# Designing a minibinder against ribosome-binding factor A

The binder covered an exposed edge of the β-sheet of ribosome-binding factor A, from a Parcubacteria group bacterium, along with the helix beside that edge and part of the C-terminal helix. The 70-residue minibinder paired its first strand with the target's edge strand and laid a helix across the sheet.

Target sequence: MSGHRKEKLAELYRRVATEFLQKNISAVDFVLSITNIDLSDKLSRLKIYFSVWPDQKEKDVIKSLEGLKKELRAEVGGRVKTKFVPDIEFILDESEKKRLKIEELLNKQK

Starting binder: QYEGYNEYDVIVQLKNGKSRAFRVYAKKLNEKELRLIIEQFGKKSKLSEKDIKEMIDIVIEYFKILYLNQ

Modelled complex:
């Protein structure tokens, strides 16, 4: 697949994932951000990088994401007609750990 | 990490369980501009004024934290 087609496919997966997660995550009072999407060259693996705010909600949201992984893969397979449905991996954005620590300190000062 | 681009798909889940998702193409977007975008989105998606305020508050706090780590 050409680079342009791979990029367009990754963007379609991003849109499908965002719409699905917005409708299906059961936790409340949080922000979930999809900060990056990485589709493997063989189109067989989709890495979804994310962050959660506030930090206290992170565990609940991660649990919900892992519980939704199979359904998200099925949704992707139903909405995106490709030869292979990618395996989905949720990856916590590592740069967010510095931000979450600073946020905790700031909230204590309030 | 494209030069000059930060593109985030943001999902907000309010305390009452209402959920909205939007995309922010944030290159040096200031707080005032972000509040306006969120407010317009909330009105177009038919959220109440109370829900819009809650959404603005939580998203703005998130983006303030994000900019402190840059």
């Amino acid at each position: 697949m050409s680079g342009h087609r791979k990029e367009k496919l990754a963007e379609l997966y991003r849109r499908v994932a965002t719409e699905f997660l917005q409708k299906n995550i059961s936790a409340v009072d949080f922000v979930l951000s999809i900060t990056n999407i990485d589709l493997s060259d063989k189109l067989s693996r989709l890495k979804i990088y994310f962050s959660v705010w506030p930090d206290q909600k992170e565990k609940d949201v991660i649990k919900s994401l892992e519980g939704l992984k199979k359904e998200l893969r099925a949704e992707v397979g139903g909405r995106v007609k490709t030869k292979f449905v990618p395996d989905i991996e949720f990856i916590l954005d590592e740069s967010e750990k510095k931000r979450l620590k600073i946020e905790e300190l700031l909230n204590k000062q309030k | 990490q494209y030069e000059g681009y930060n593109e985030y798909d943001v999902i907000v889940q309010l305390k009452n369980g209402k959920s909205r998702a939007f995309r922010v193409y944030a290159k040096k977007l200031n707080e005032k501009e972000l509040r306006l975008i969120i407010e317009q989105f909330g009105k177009k998606s038919k959220l109440s004024e109370k829900d819009i305020k809650e959404m603005i508050d939580i998203v703005i706090e998130y983006f303030k934290i994000l900019y402190l780590n840059q």

All structures and binding outcomes here came from computation, not experiment. A script chose the edits, and each design was compared with the working design, the best one up to that point.

## The edge strand and the sheet face

The first design put asparagine in place of the binder's Glu7 and proline in place of Val59. Glu7 had sat near the target's Glu11, with a backbone hydrogen bond to Arg14, while Val59 grazed the target's Val31. The design was predicted to bind far worse and was dropped. No reliable pose emerged. Proline within a helix is a likely culprit, though the edits were not separated.

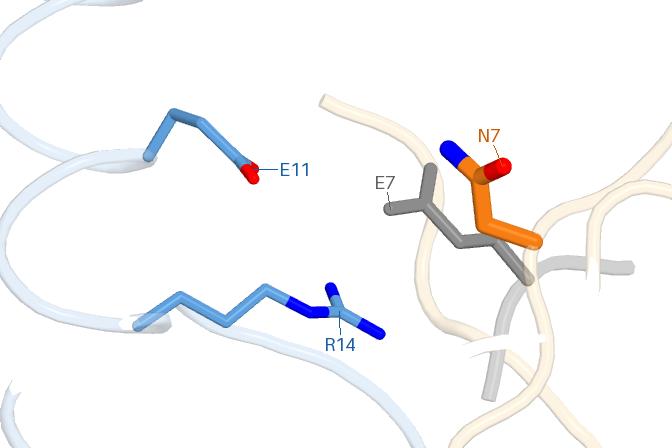
Asparagine (orange) in place of Glu7 (gray), overlaid on the earlier pose, with the target's Glu11 and Arg14 in blue. These views use one predicted model apiece and draw its polar contacts as dashes; the description keeps to bonds found in a majority of the models.

Next came valine in place of Gln13 and tyrosine in place of Leu66. Gln13 had touched the target's Val28 and Phe30 and hydrogen-bonded to the backbone of Ile25 and Ala27. Leu66 had rested on the target's Arg99. The modelled interaction got stronger, and this became the working design. Val13 gave up those side-chain hydrogen bonds but kept the packing and strand pairing, while Tyr66 reached the target's Trp53, Lys97 and Asp55. Valine's preference for strands or the added aromatic contact may have helped.

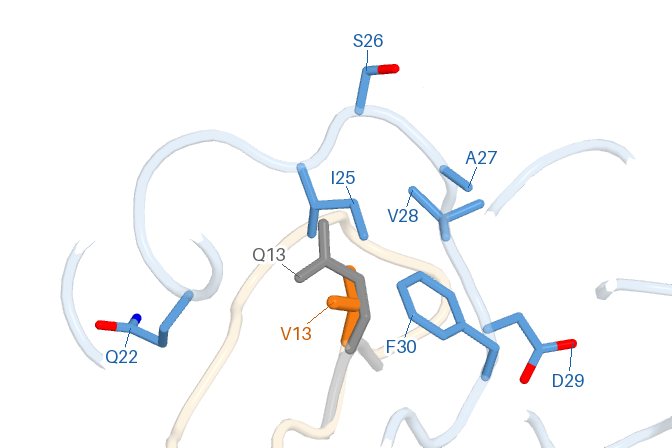
Valine in place of Gln13, beside target residues Ile25, Ala27, Val28 and Phe30.

Glycine in place of Arg23 was paired with tryptophan in place of Tyr62. Arg23 had formed a salt bridge with the target's Glu11. Tyr62 had lain on the target's Val31, Ser33 and Trp53, hydrogen-bonding to Ser33 and Ser51. This pair underperformed in silico. Gly23 made no lasting contact and Trp62 lost the Ser51 bond, so either missing polar interaction could have been responsible.

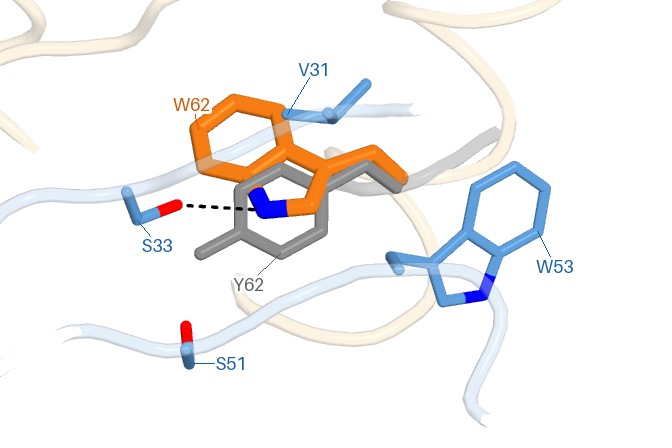
Tryptophan in place of Tyr62, with the target's Val31, Ser33, Ser51 and Trp53.

Another design carried asparagine in place of Val13, which packed on the target's Val28 and Phe30, and tryptophan in place of Val59, at the fringe of the target's Val31. Predicted binding fell sharply, and the model found no dependable pose. A bulky ring at 59 may have disturbed the binder's own packing, but asparagine is also a poor strand former.

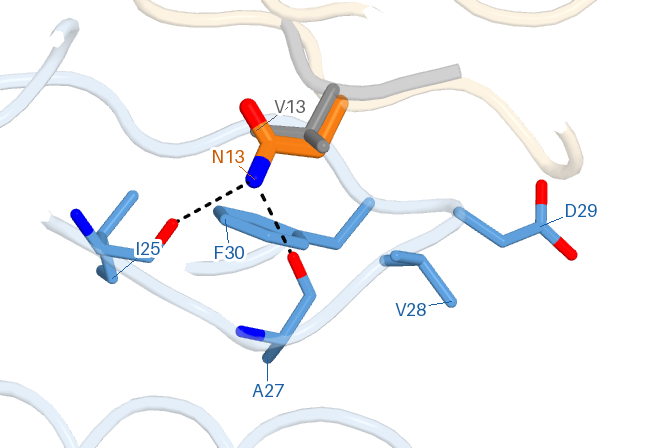
Asparagine in place of Val13, near the target's Val28, Asp29 and Phe30.

## The binder's helix and the rim of the site

Alanine went in place of Glu61, which had leaned on the target's Trp53, and phenylalanine in place of Tyr67, which had touched the target's Glu96. The combination was predicted to be beneficial, and both edits joined the working design. Ala61 hardly reached Trp53, and Phe67 stayed on Glu96. Elsewhere, the binder's Phe41 settled onto the target's Arg15 and Thr18, and its Glu54 moved away from the target's Asp29. The gain may have come from this reseating, which added packing and eased a repulsion.

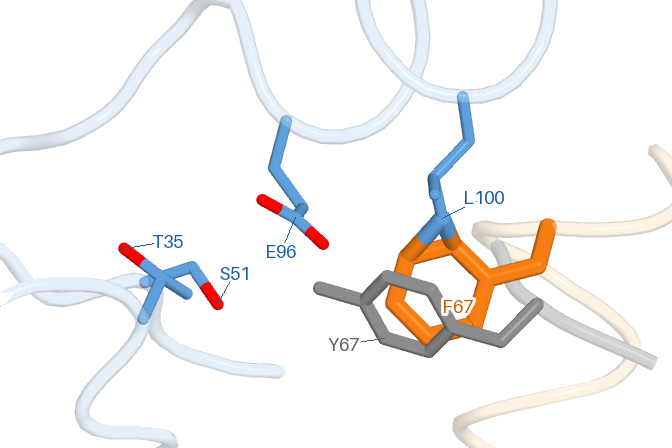
Phenylalanine in place of Tyr67, with the target's Thr35, Glu96 and Leu100.

The next edits were glutamine in place of Tyr8 and histidine in place of Phe41. Tyr8 had packed on the target's Thr35 and hydrogen-bonded to Glu96, and Phe41 had covered Arg15 and Thr18. Predicted binding was about the same, so the working design stood. Gln8 kept Thr35 and bonded to the target's Ser33, while His41 preserved both contacts, suggesting room for polar side chains here.

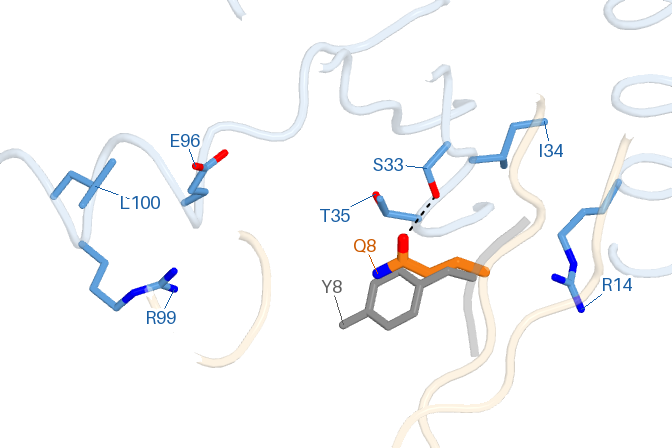
Glutamine in place of Tyr8, near the target's Ser33, Thr35 and Glu96.

Alanine in place of Val13 came with histidine in place of Phe67, altering the residues on the target's Val28 and Phe30 and on its Glu96, respectively. The modelled interaction became much weaker. Both new residues kept their partners, so local contacts did not explain it. Farther off, the binder's Leu14 lost a backbone bond to the target's Asp29 and Phe41 left Arg15, hinting at a poorer overall fit.

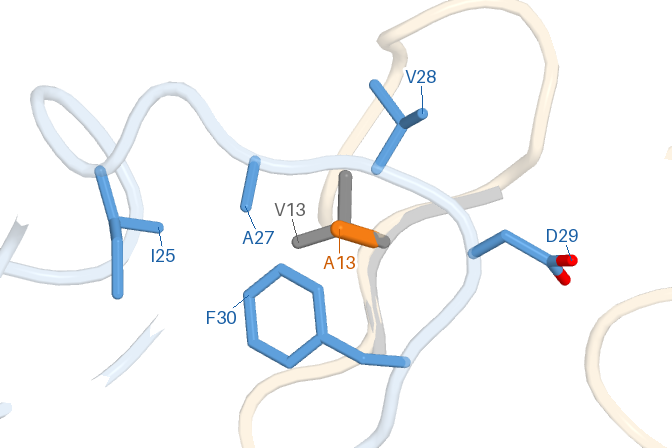
Alanine in place of Val13, beside the target's Val28 and Phe30.

## Along the paired strand

One design combined isoleucine in place of Glu7, by now salt-bridged to the target's Arg14, with serine in place of Val13, on the target's Val28 and Phe30. The pair was predicted to be neutral and was not kept. Ile7 had just a backbone bond to Arg14, and Ser13 retained valine's contacts. Losing the salt bridge may have been offset by removing a negative charge near the target's Glu11.

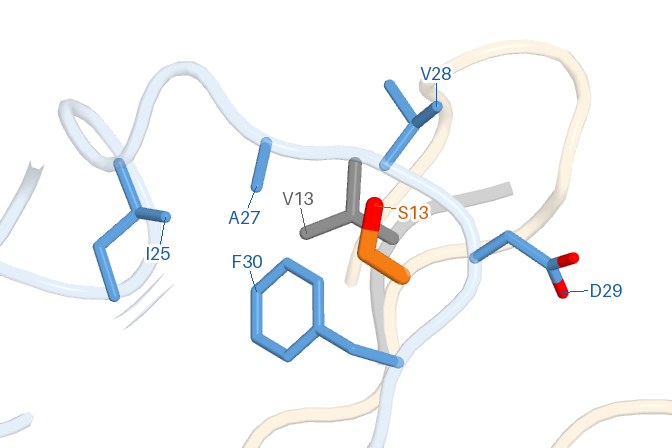
Serine in place of Val13, near the target's Val28, Asp29 and Phe30.

Proline in place of Glu7 altered the same Arg14 partner, this time with glutamine in place of Glu31, a binder loop residue with no stable target contact. The design was predicted to bind worse. Pro7 kept a backbone bond to Arg14, Gln31 stayed clear, and Phe41 lost its target contacts. Since isoleucine had been tolerated, proline's constrained backbone seemed a likelier cause than the missing charge.

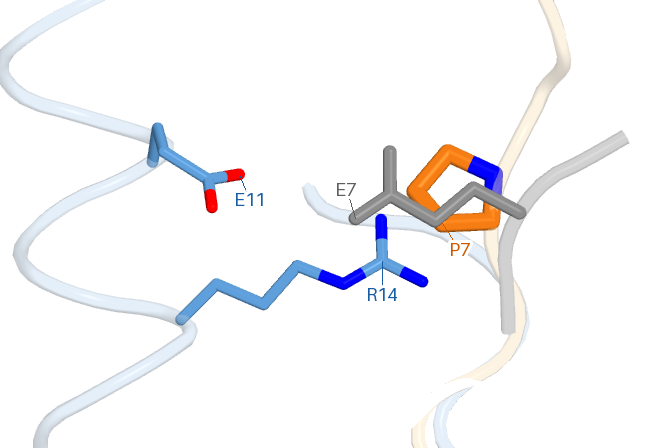
Proline in place of Glu7, with the target's Glu11 and Arg14.

Histidine was then tried in place of Val13, over the target's Val28 and Phe30, with serine in place of Arg20, which skimmed the target's Gln22. The result matched the working design in silico without displacing it. His13 added backbone-directed hydrogen bonds to the target's Gln22 and Ile25, and Ser20 remained marginal. The pose shifted and the Glu7 salt bridge disappeared, perhaps cancelling any gain.

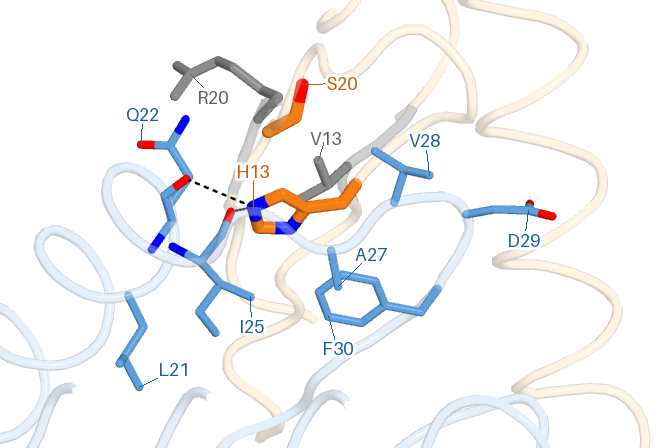
Histidine in place of Val13 and serine in place of Arg20, near the target's Gln22, Ile25, Val28 and Phe30.

Glutamate in place of Asp9 accompanied alanine in place of Val12. Asp9 had made a salt bridge to the target's Arg14, a hydrogen bond to Thr18 and backbone bonds with Ile34, whereas Val12 only brushed the target's Phe30 and Val31. The modelled interaction held steady, and neither edit was adopted. Glu9 reproduced all of aspartate's contacts, so either acid apparently fitted, and Ala12 had little contact to lose.

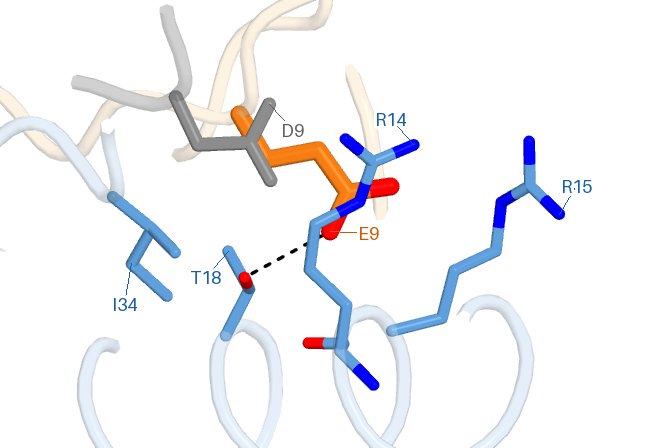
Glutamate in place of Asp9, with the target's Arg14, Thr18 and Ile34.

Glutamine in place of Val13 and leucine in place of Tyr66 restored two starting residues, at positions touching the target's Val28 and Phe30 and its Trp53. This was predicted to be neutral, leaving the working design as it was. Gln13 regained its bonds to the target's Ile25 and Ala27, and Leu66 met Glu96. The earlier advantage of valine and tyrosine thus seemed to depend on the surrounding sequence.

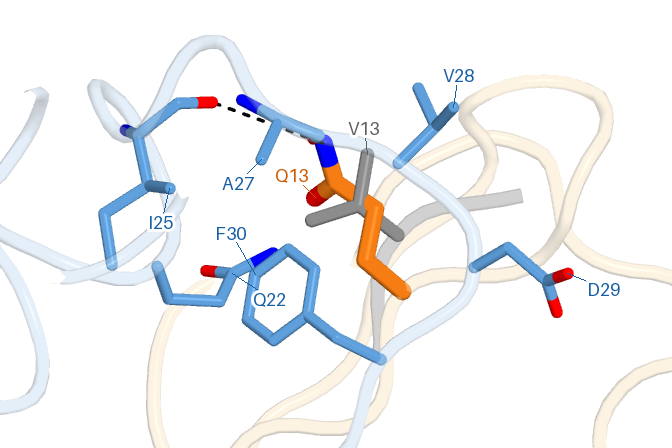
Glutamine in place of Val13, beside the target's Ile25, Ala27 and Phe30.

Arginine went in place of Asp9, the partner of the target's Arg14 and Thr18, and leucine in place of the noncontacting Glu31. The design underperformed badly in silico. Arg9 kept its strand pairing but put a positive charge beside Arg14, and both that residue's salt bridges, to binder positions 7 and 9, vanished. Leu31 stayed off the target, making charge repulsion the likelier explanation.

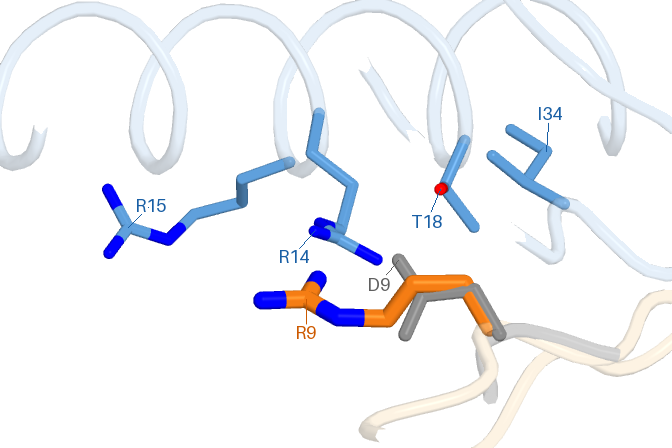
Arginine in place of Asp9, near the target's Arg14 and Thr18.

## Around the target's Trp53

Phenylalanine in place of Tyr62 came with tyrosine in place of Phe67. Tyr62 had packed on the target's Val31, Ser33 and Trp53 and bonded to Ser51, while Phe67 touched Glu96. Predicted binding weakened. Phe62 kept the packing but lacked the hydroxyl for Ser51, and Tyr67 lost steady contact with the target. Either loss could have contributed.

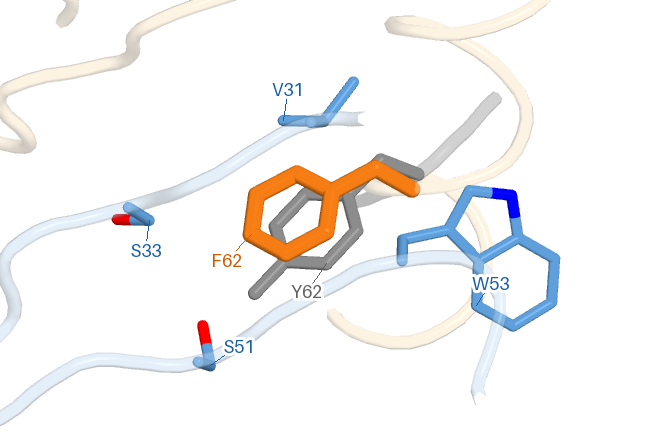
Phenylalanine in place of Tyr62, with the target's Val31, Ser33, Ser51 and Trp53.

Asparagine in place of Gly42, a loop residue without steady target contact, was combined with tyrosine in place of Ile58, which lay on the target's Trp53. The edits were predicted to be deleterious. Asn42 stayed clear, while Tyr58 added contacts with the target's Asp29 and Val31. However, Phe41 left the target's helix, possibly because the larger ring tilted the binder or the loop needed its glycine.

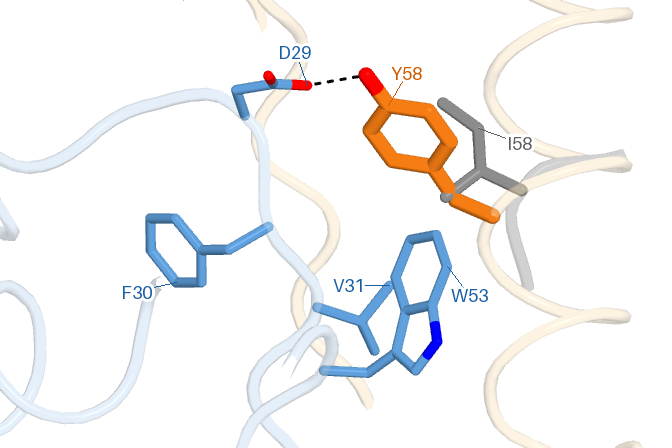
Tyrosine in place of Ile58, near the target's Asp29, Val31 and Trp53.

Phenylalanine in place of Ile58, on the target's Trp53, was paired with tyrosine in place of Phe67, on its Glu96. This design was predicted to bind far worse. Phe58 spread onto the target's Asp29 and Val31, but Tyr67 and Phe41 both lost contact, and Glu54 again approached Asp29. Extra contact at 58 seemed unable to make up for the altered seating.

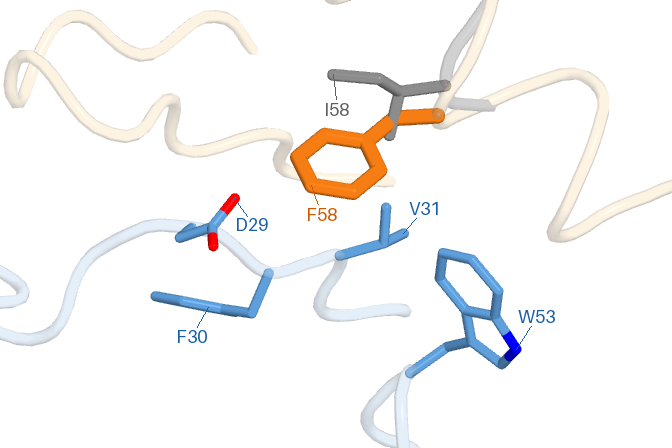
Phenylalanine in place of Ile58, beside the target's Asp29, Val31 and Trp53.

## What this target wants

The best design carried Val13, Ala61, Tyr66 and Phe67. It was predicted to bind far better than the starting binder, with a confidently modelled interface.

Final binder: QYEGYNEYDVIVVLKNGKSRAFRVYAKKLNEKELRLIIEQFGKKSKLSEKDIKEMIDIVIAYFKIYFLNQ

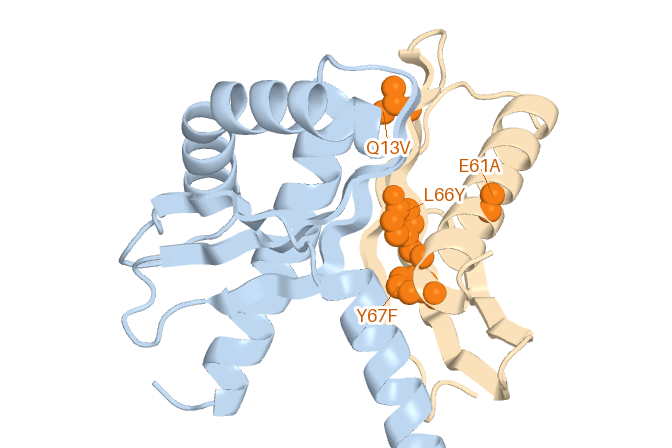
The final complex, with the target pale blue, the binder pale orange and the changed side chains as orange spheres.

The predictions favored a binder strand paired with the target's edge through positions 9, 11, 13 and 14. Position 9 suited aspartate or glutamate facing the target's Arg14, and Ile11 supplied hydrophobic packing on the target's Leu21 and Leu32. Position 13 tolerated valine, serine, histidine or glutamine.

Across the sheet, the models favored binder Tyr62, with its ring on the target's Val31 and Trp53 and its hydroxyl at Ser51, along with isoleucine at 58 and phenylalanine at 67. They also favored a ring at 41 against the target's Arg15 and Thr18, and arginine at 23 opposite Glu11.

The predictions argued against a positive charge at binder position 9, proline at 7, proline or tryptophan at 59, aromatic rings at 58, and poses that bring Glu54 toward the target's Asp29. Because the edits came in pairs, each of these preferences remains an inference.